Substitutions in an antibody Fv against a RusA family endodeoxyribonuclease

The binder covers a patch made of one helix face, the neighbouring strands and two loops on a RusA family crossover junction endodeoxyribonuclease from Actinomycetes. The binder is an antibody Fv, numbered sequentially along each chain. Structures and outcomes alike are computed, with no laboratory measurement behind them.

Target sequence: MTTFFVPGRPTAQGSKRHVGGGRMIEASIYLKPWRKTIAEVATHHRARDAALFPDQALAVDLEFVVNRPKYAIGKLLPAIKRSTGDIDKLTRAVLDGLTGICYRDDSQVTALTARKRLAAPGEETGVWITYRRDNTHLEQDTPCVTPPSAATASPPPSPTTTPVP

Starting heavy and light chains: VH: EVQLQQSGAELARPGASVKLSCKASGYNFSVEYMQWVKQRPGQGLEWIGAIFAANDWIRYIQNFKGKATLTADKSSSTAYMQLSSLASEDSAVYYCARELGTNRRKIVDYWGQGTSVTVSS VL: DIVMTQSPASLSMAIGEKVTIRCITSTDISDFLNWYQQKPGEPPKLLISEASKLQPGVPSRFSSSGYGTDFVFTIENMLSEDVADYYCLQTHSGLLTFGGGTKLEIK

Modelled complex:
């Protein structure tokens, strides 16, 4: 299990804006720099965790820490204003920034959680990234028998069904 | 081993600027914070600010906004601090220090030897 | 900004006595507190990180405890080599702050 923080301004991916002439472009010029920062920090932490398996299913947990605007100072408010970004688009940027570093393809991410909150007083903005092996498919004893005759009864927990990293 | 080598002593006149350097080795410079700290003679430690070189993500304490300018050169693993509009109260030793800021530990563990800045007419 | 109140500002102790230094924070900083020793003409040296974790090579007579807002640093058996200035530093915030320091001298 690896947890690290990428400081900066979390930037949404897939937002488009009209620039005249009927053309659309990526809404933020900050996206490429943000993804590059994610990649650099992730590479640093992956090098410390040398045991990556490119065919491994992964669970990824994200905690976005976004800027606290003036109206929210001294208040316990959620990060719901449009300027804080859509959580799915913020997540897309991170998953793309981790591709080729923490995993070969984001199809390897089989479990994903994301949270978005305002920065506490003095807290740095950015994203907390946790990734770990997802061995959920190994948590139940898979019968050796072919027929699904026991489909209504869970197999007894087997001492031989230990999750394999 | 981690080492932070700071530039040599500076003597400056009031109103001038100086640029201090801190060359890092033995770790990945771009993905750890570099902290800057001031210490006037016989006084305590005063935090100035920090830079994360990978994206030039910079923080200053309020007193040093406009006084200090932090930069970094990833290719040389060197952090810089420029002090502008020097006055007698800027006479101090200035330290750089590494923070492990991309994990939950947030430890400031290695310090440079310090650079003395003397402002005199 | 998180205010760090370090006490006492100075302390004179005999060799072999117990040294106690406190650091009180204006807000809950969990265990994001470091302790430093600084001798004249030298940079600060990290002694303790994460409120209580002794750094490699630091003698076991140094210790610290605390969580949240109240932290205590202790030298159980003062030696002459322990004469120095001591500082706490909070790293909970992205705007770091030092305690005011404690000058430790031999009585």
């Amino acid at each position: 299990m690896t947890t690290f923080f990428v400081p900066g301004r979390p930037t949404a991916q897939g937002s488009k804006r009209h620039v005249g002439g009927g053309r659309m472009i990526e809404a933020s010029i900050y996206l490429k720099p943000w993804r590059k920062t994610i990649a650099e920090v992730a590479t640093h932490h992956r090098a410390r965790d040398a045991a990556l398996f490119p065919d491994q299913a992964l669970a990824v947990d994200l905690e976005f820490v976004v800027n606290r605007p003036k109206y929210a100072i001294g208040k316990l408010l959620p990060a719901i204003k449009r300027s804080t970004g859509d959580i799915d688009k913020l997540t897309r940027a991170v998953l793309d920034g981790l591709t080729g570093i923490c995993y070969r393809d984001d199809s390897q991410v089989t479990a994903l959680t994301a949270r978005k909150r305002l920065a506490a007083p003095g807290e740095e903005t950015g994203v907390w990234i946790t990734y770990r092996r997802d061995n959920t498919h190994l948590e139940q004893d898979t019968p050796c028998v072919t027929p699904p005759s026991a489909a209504t009864a869970s197999p007894p927990p087997s001492p031989t069904t230990t999750p394999v990293p | 081993e981690v080492q932070l080598q700071q530039s040599g002593a500076e003597l400056a006149r009031p109103g001038a600027s100086v640029k201090l350097s801190c060359k890092a080795s033995g770790y990945n410079f771009s993905v750890e914070y570099m902290q800057w700290v001031k210490q006037r003679p016989g006084q305590g430690l005063e935090w100035i600010g920090a830079i994360f070189a990978a994206n030039d993500w910079i923080r200053y304490i309020q007193n040093f906004k406009g006084k200090a300018t932090l930069t970094a050169d990833k290719s040389s693993s060197t952090a810089y601090m420029q002090l502008s509009s020097l006055a007698s109260e800027d006479s101090a030793v200035y330290y750089c220090a590494r923070e492990l800021g991309t994990n939950r530990r947030k430890i400031v563990d290695y310090w440079g030897q310090g650079t003395s800045v003397t402002v005199s007419s | 900004d998180i205010v760090m109140t370090q006490s006492p500002a100075s302390l004179s102790m005999a060799i072999g006595e117990k040294v106690t230094i406190r650091c009180i924070t204006s807000t809950d900083i969990s265990d994001f507190l470091n302790w430093y020793q600084q001798k004249p003409g030298e940079p600060p040296k990290l002694l303790i990180s994460e409120a209580s974790k002794l750094q490699p090579g630091v003698p076991s007579r140094f210790s610290s405890s605390g969580y949240g807002t109240d932290f205590v640093f202790t030298i159980e058996n003062m030696l002459s080599e322990d004469v120095a200035d001591y500082y706490c530093l909070q790293t909970h915030s992205g705007l770091l702050t030092f305690g005011g320091g404690t000058k430790l001298e031999i009585k």

On the target, the helix presents K36, T37, E40, V41, H44 and H45, the strands F5, P7 and W128, and the loops G8, R9, G122 and E124. Binder residues are always marked heavy or light, and unmarked residues belong to the target. Each step is compared with the parent sequence, meaning the best design so far.

Step 1. Computationally, the binder carrying heavy Y33→F binds more favorably than the parent sequence. In CDR-H1, the tyrosine packs against P7 and E124 and hydrogen bonds to E124. Phenylalanine gives up the bond but keeps the packing, and heavy W57 now also rests against E124. The ring seems to matter more than its hydroxyl. The substitution is carried forward.

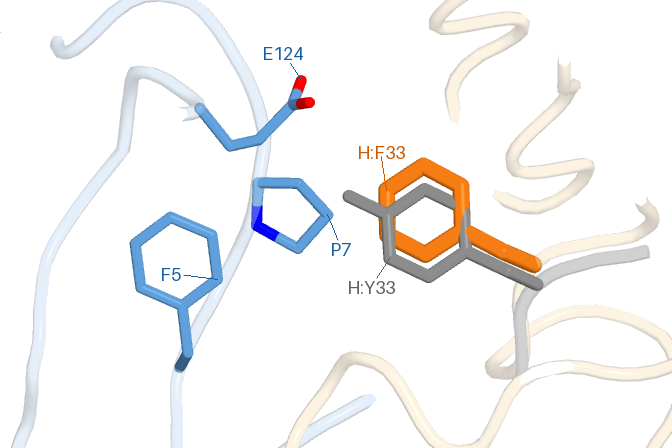
Heavy Y33→F beside F5, P7 and E124, with the old side chain gray, the new one orange and target residues blue. Throughout, dashed lines are the polar contacts of just the one model drawn; the description keeps to bonds found in a majority of the models.

Step 2. Computed for heavy V31→I: weaker binding to the target. Both side chains lie against E40, V41 and H44 on the helix, but the variant loses the hydrogen bond from heavy E32 to H44 and a salt bridge from heavy K74 to E40. The extra carbon may push these neighbours out of position. Valine stays.

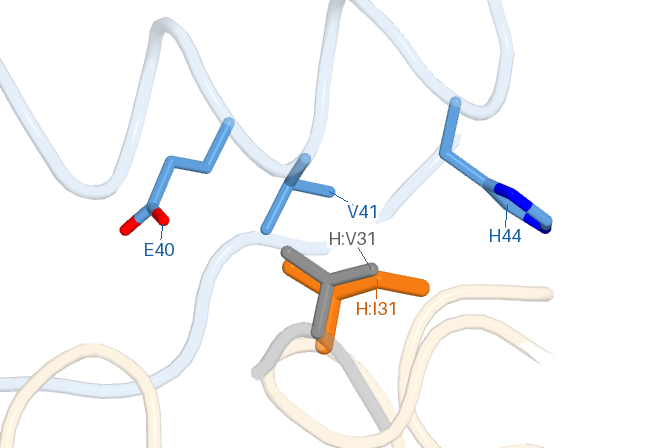
Heavy V31→I beside E40, V41 and H44.

Step 3. Looking at heavy S30→T, A54→V and R59→L together, the predicted binding verdict is strongly unfavorable. The variant has no reliable placement on the target. In the parent sequence, heavy S30 makes no lasting contact and heavy A54 only grazes T37 and E40, whereas heavy R59 in CDR-H2 forms a salt bridge with E124. Losing that charge pair is a plausible cause, though it is not tested alone.

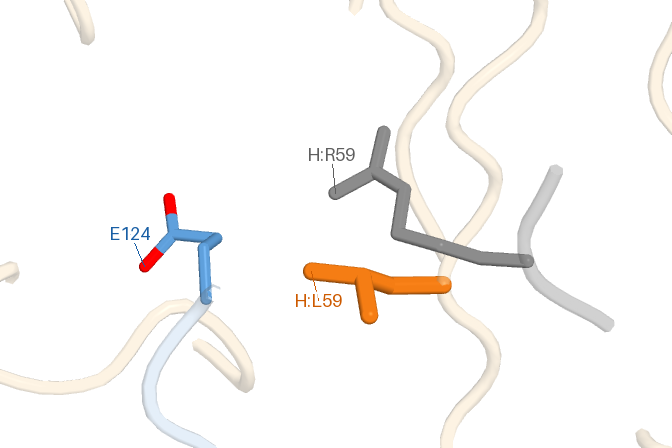
Heavy R59→L beside E124.

Step 4. Next to the parent sequence, the variant with heavy S30→Y and F52→R is predicted to bind far worse. Its position on the target is uncertain. Heavy F52 in CDR-H2 normally covers P7 and V41, a nonpolar spot likely to suit a charged arginine poorly. The bulky tyrosine, replacing a serine that has no regular contact, could also contribute.

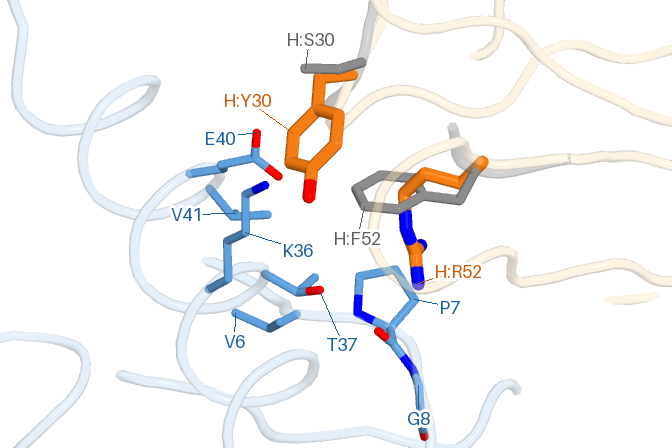
Heavy F52→R and S30→Y overlaid on the parent pose, near P7, T37, E40 and V41.

Step 5. Here is the computed call for heavy E32→K, A54→V and G101→S: binding is down. Lysine only brushes H44, where glutamate makes a hydrogen bond. Valine packs more fully on T37 and E40, and serine trades a faint contact with F5 for one with W128. Elsewhere, heavy N28 gains a hold on H44 and heavy R104 pairs with E63, but heavy V31 leaves E40 and heavy W57 leaves E124. The gains apparently fail to offset the losses, and the variant is dropped.

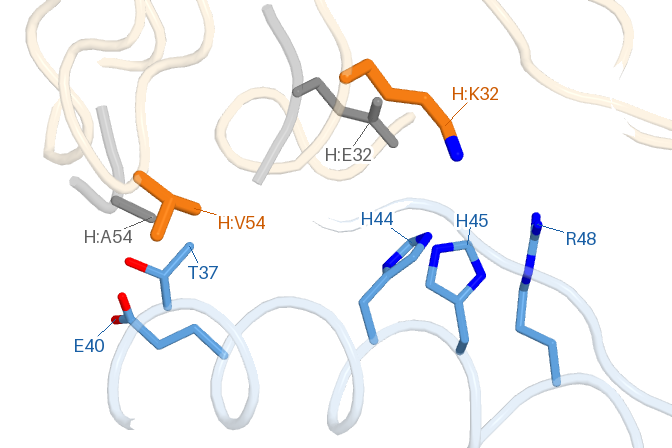
Heavy A54→V and E32→K beside T37, E40, H44, H45 and R48.

Step 6. Predicted affinity following heavy N103→G is roughly maintained. This CDR-H3 position only skims H45 and W128, with or without a side chain. Heavy R104 loses its packing on W128, which suggests that this contact is worth little. The parent sequence stands.

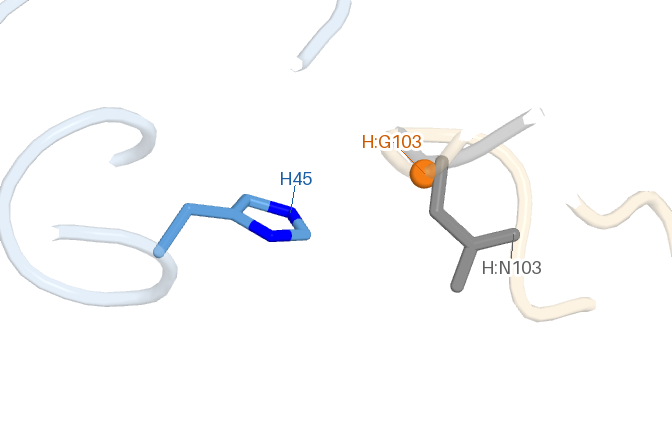
Heavy N103→G beside H45.

Step 7. Computationally, the binder carrying heavy A53→P and light G94→A compares favorably with the parent sequence. In CDR-L3, alanine keeps glycine's backbone hydrogen bond to G122 and adds packing against E124. Heavy position 53 has no lasting target contact either way, although proline may stiffen CDR-H2. The credit cannot be divided, and both substitutions are carried forward.

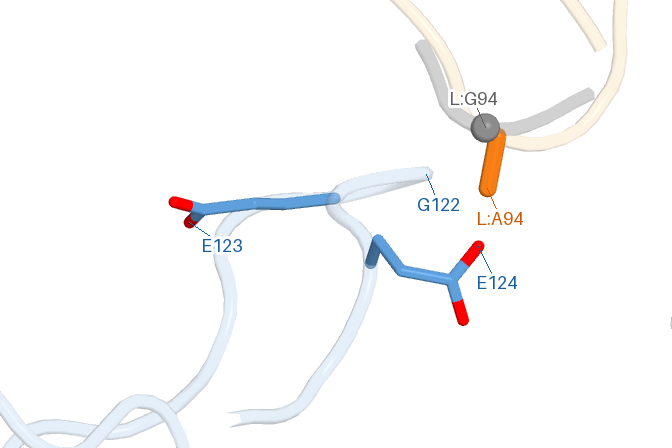
Light G94→A beside G122, E123 and E124.

Step 8. Computed for heavy N28→V, F33→G and W57→Y: much weaker binding. No dependable complex emerges. Heavy N28 is only marginally near H44, but glycine removes the ring lying on P7 and E124, and tyrosine replaces a tryptophan that spans P7, G8 and R9 and hydrogen bonds to E124. Reduced aromatic cover around P7 is a likely explanation.

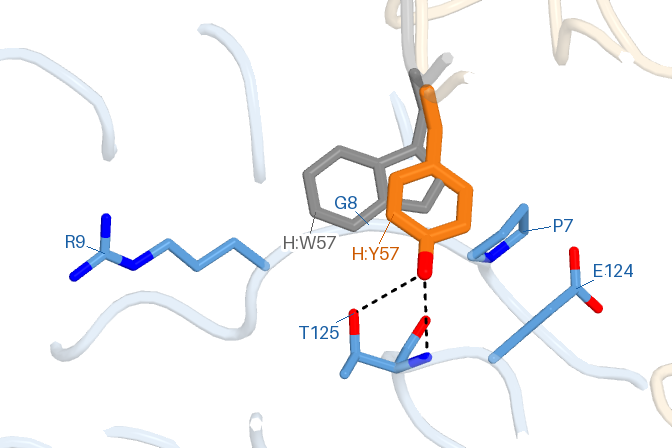
Heavy W57→Y beside P7, G8, R9, E124 and T125.

Step 9. Looking at heavy E32→S with F33→L, the modelled verdict on binding is strongly unfavorable. The model cannot place this variant with confidence. Serine is probably too short to reproduce glutamate's hydrogen bond to H44, and leucine, though hydrophobic, offers no flat face to P7 and E124. Either change could be responsible.

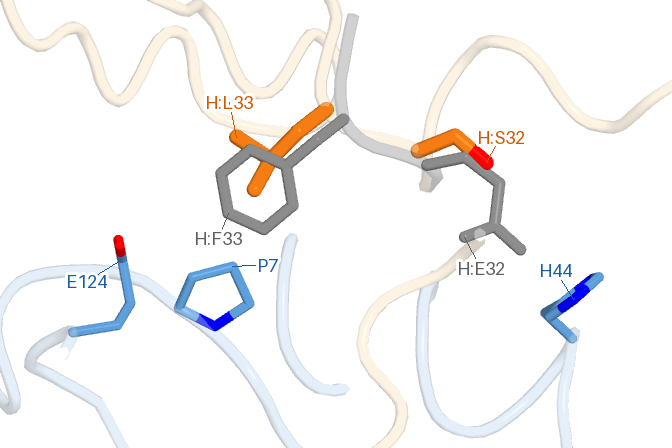
Heavy F33→L and E32→S beside P7, H44 and E124.

Step 10. Next to the parent sequence, the variant with heavy F33→W, R59→Q and R104→H is expected to bind far worse. Its docking is unresolved. Tryptophan may be too large for the space by P7, glutamine cannot form a salt bridge with E124, and histidine replaces the arginine lying on W128. Step 6 makes the last change the least likely cause.

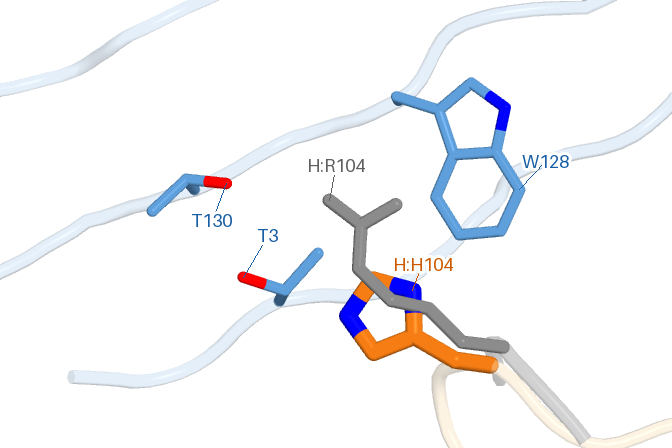
Heavy R104→H overlaid on the parent pose, near T3, W128 and T130.

Step 11. Here is the predicted call for heavy N28→S, F52→W and W57→H: binding is sharply down. No trustworthy pose is found. Besides shortening a peripheral residue near H44, the variant enlarges the ring on P7 and V41 and shrinks the one along P7, G8 and R9. Aromatic character alone is apparently not enough, and ring size may matter.

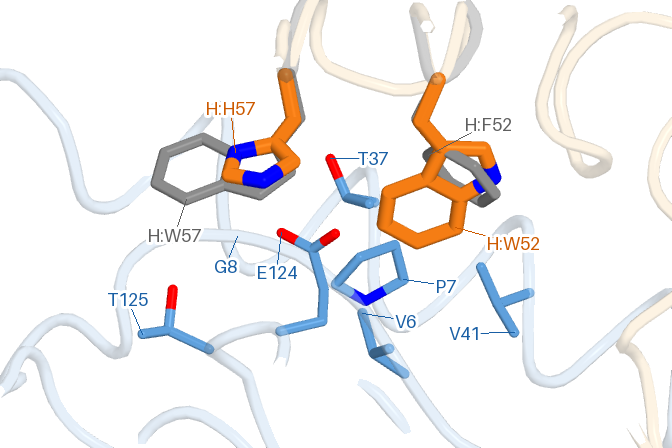
Heavy W57→H and F52→W overlaid on the parent pose, near P7, G8, V41 and E124.

Step 12. Predicted affinity following heavy V31→Q, T102→S and R104→Y decreases greatly. The variant finds no settled position. Heavy T102 in CDR-H3 normally hydrogen bonds backbone to backbone with F5, bonds to H45, and packs on V41 and H45. Serine keeps its hydroxyl but lacks its methyl. Glutamine brings a longer, polar side chain to the helix and tyrosine a ring near W128, so the cause cannot be singled out.

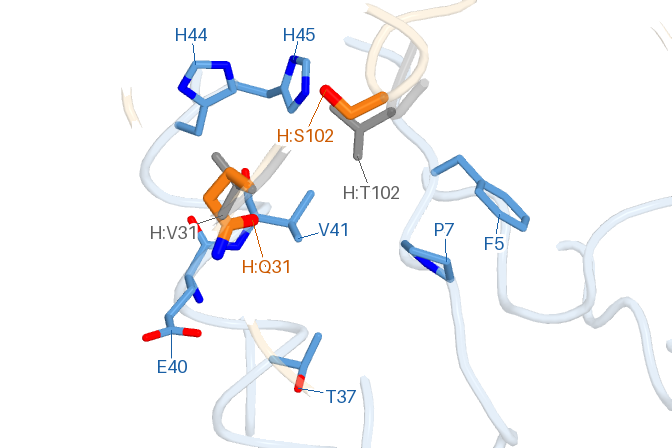
Heavy T102→S and V31→Q overlaid on the parent pose, near F5, E40, V41, H44 and H45.

Step 13. Computationally, the binder carrying heavy N28→Q and R104→L binds comparably to the parent sequence. The longer glutamine reaches H44 to pack and hydrogen bond, leucine keeps W128 and adds P163, and heavy S30 gains a hydrogen bond to E40. The added contacts do not explain the unchanged result, though bonds at an exposed rim may gain little over bonds to water. Neither substitution is kept.

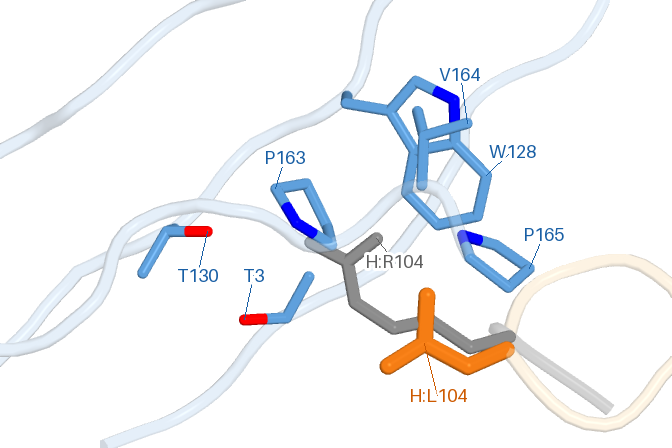
Heavy R104→L beside T3, W128, T130 and P163 to P165.

Step 14. Computed for heavy T102→V: weaker binding to the target. Valine has nearly threonine's shape but no hydroxyl, and it retains none of the stable contacts with F5, V41 or H45. Heavy R104 picks up a salt bridge with E63, suggesting a shifted pose. The hydroxyl probably helps seat CDR-H3, so threonine stays.

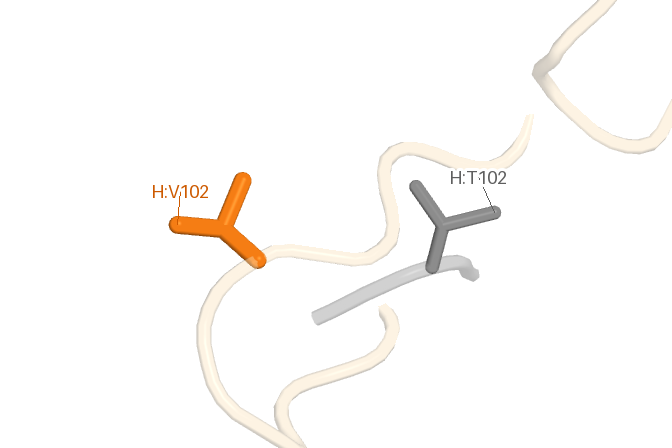
Heavy T102→V, with the parent binder overlaid on the variant's pose.

Step 15. Looking at heavy E32→F, heavy L100→Q and light S52→T, the predicted binding verdict is favorable. Phenylalanine exchanges the hydrogen bond to H44 for packing, a reasonable match for histidine's flat ring. Glutamine lightly touches H44 and H45, where leucine has no persistent contact, and light position 52 in CDR-L2 stays off the target. The new ring is an appealing explanation but is not tested alone. All three are carried forward.

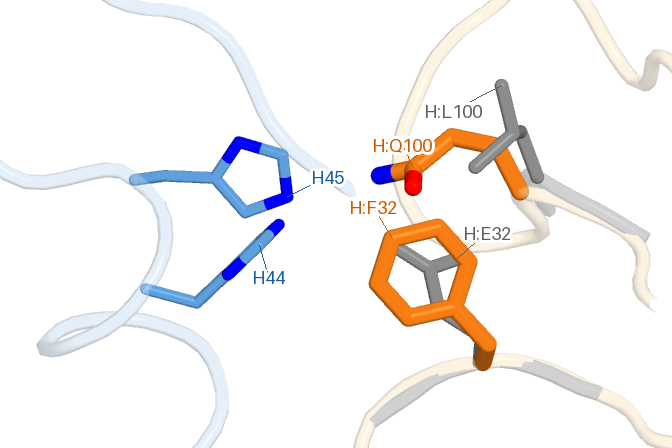
Heavy E32→F and L100→Q beside H44 and H45.

Step 16. Next to the parent sequence, the variant with heavy V31→I and R59→D is predicted to bind far worse. It has no convincing placement. Isoleucine against the helix is already unfavorable in step 2, and aspartate replaces the salt bridge to E124 with a like charge. Repulsion plausibly accounts for the larger drop here.

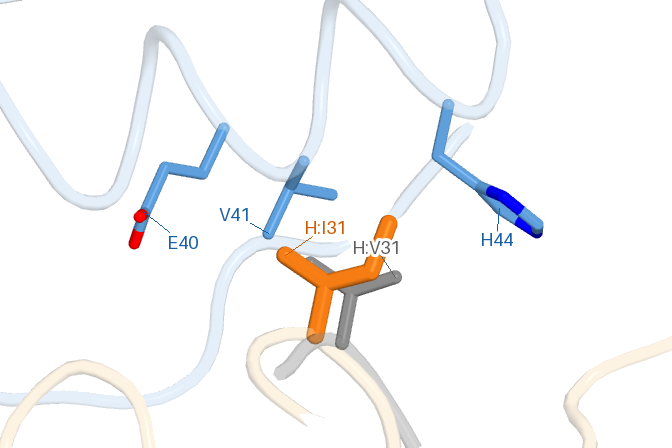
Heavy V31→I overlaid on the parent pose, near E40, V41 and H44.

Step 17. Here is the computed call for light S93→T: binding is essentially flat. Threonine in CDR-L3 packs on G122, which serine only grazes, but this small addition at the edge seems to count for little. Serine stays.

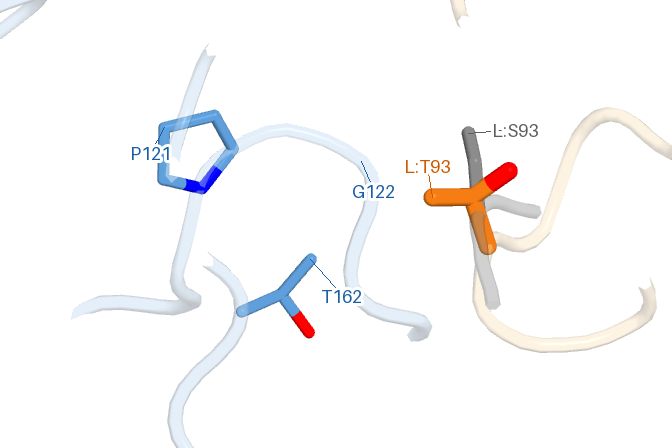
Light S93→T beside P121, G122 and T162.

The best design overall comes from step 15. It carries heavy E32→F, Y33→F, A53→P and L100→Q with light S52→T and G94→A. It has a confidently modelled interface and is predicted to bind far better than the start.

Final heavy and light chains: VH: EVQLQQSGAELARPGASVKLSCKASGYNFSVFFMQWVKQRPGQGLEWIGAIFPANDWIRYIQNFKGKATLTADKSSSTAYMQLSSLASEDSAVYYCAREQGTNRRKIVDYWGQGTSVTVSS VL: DIVMTQSPASLSMAIGEKVTIRCITSTDISDFLNWYQQKPGEPPKLLISEATKLQPGVPSRFSSSGYGTDFVFTIENMLSEDVADYYCLQTHSALLTFGGGTKLEIK

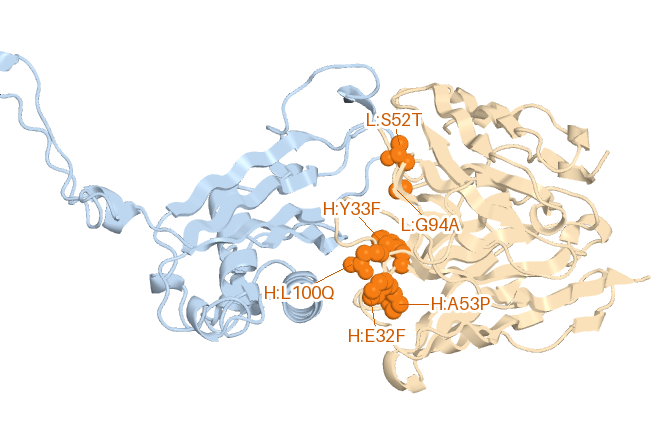
The final complex, with the target pale blue, the binder pale orange and side chains that differ from the start as orange spheres.

For this target, the predictions favor aromatic cover around P7, with phenylalanine at heavy 33 and 52 and tryptophan at heavy 57, while heavy N55 bonds to the P7 backbone. Along the helix they favor a compact valine at heavy 31 and threonine at heavy 102, whose hydroxyl appears necessary beside H45. Near E124 they favor a positive charge at heavy 59. Phenylalanine at heavy 32 against H44 and alanine at light 94 against E124 also belong to the best design, though each arrives with other substitutions.

The predictions argue against enlarging heavy 31 or removing the hydroxyl at heavy 102. They also argue against resizing the rings around P7 or losing the charge at heavy 59, although that evidence comes only from combined substitutions. Heavy 28, 103 and 104 and light 93 tolerate some change, but extra contacts at these edges bring no predicted gain.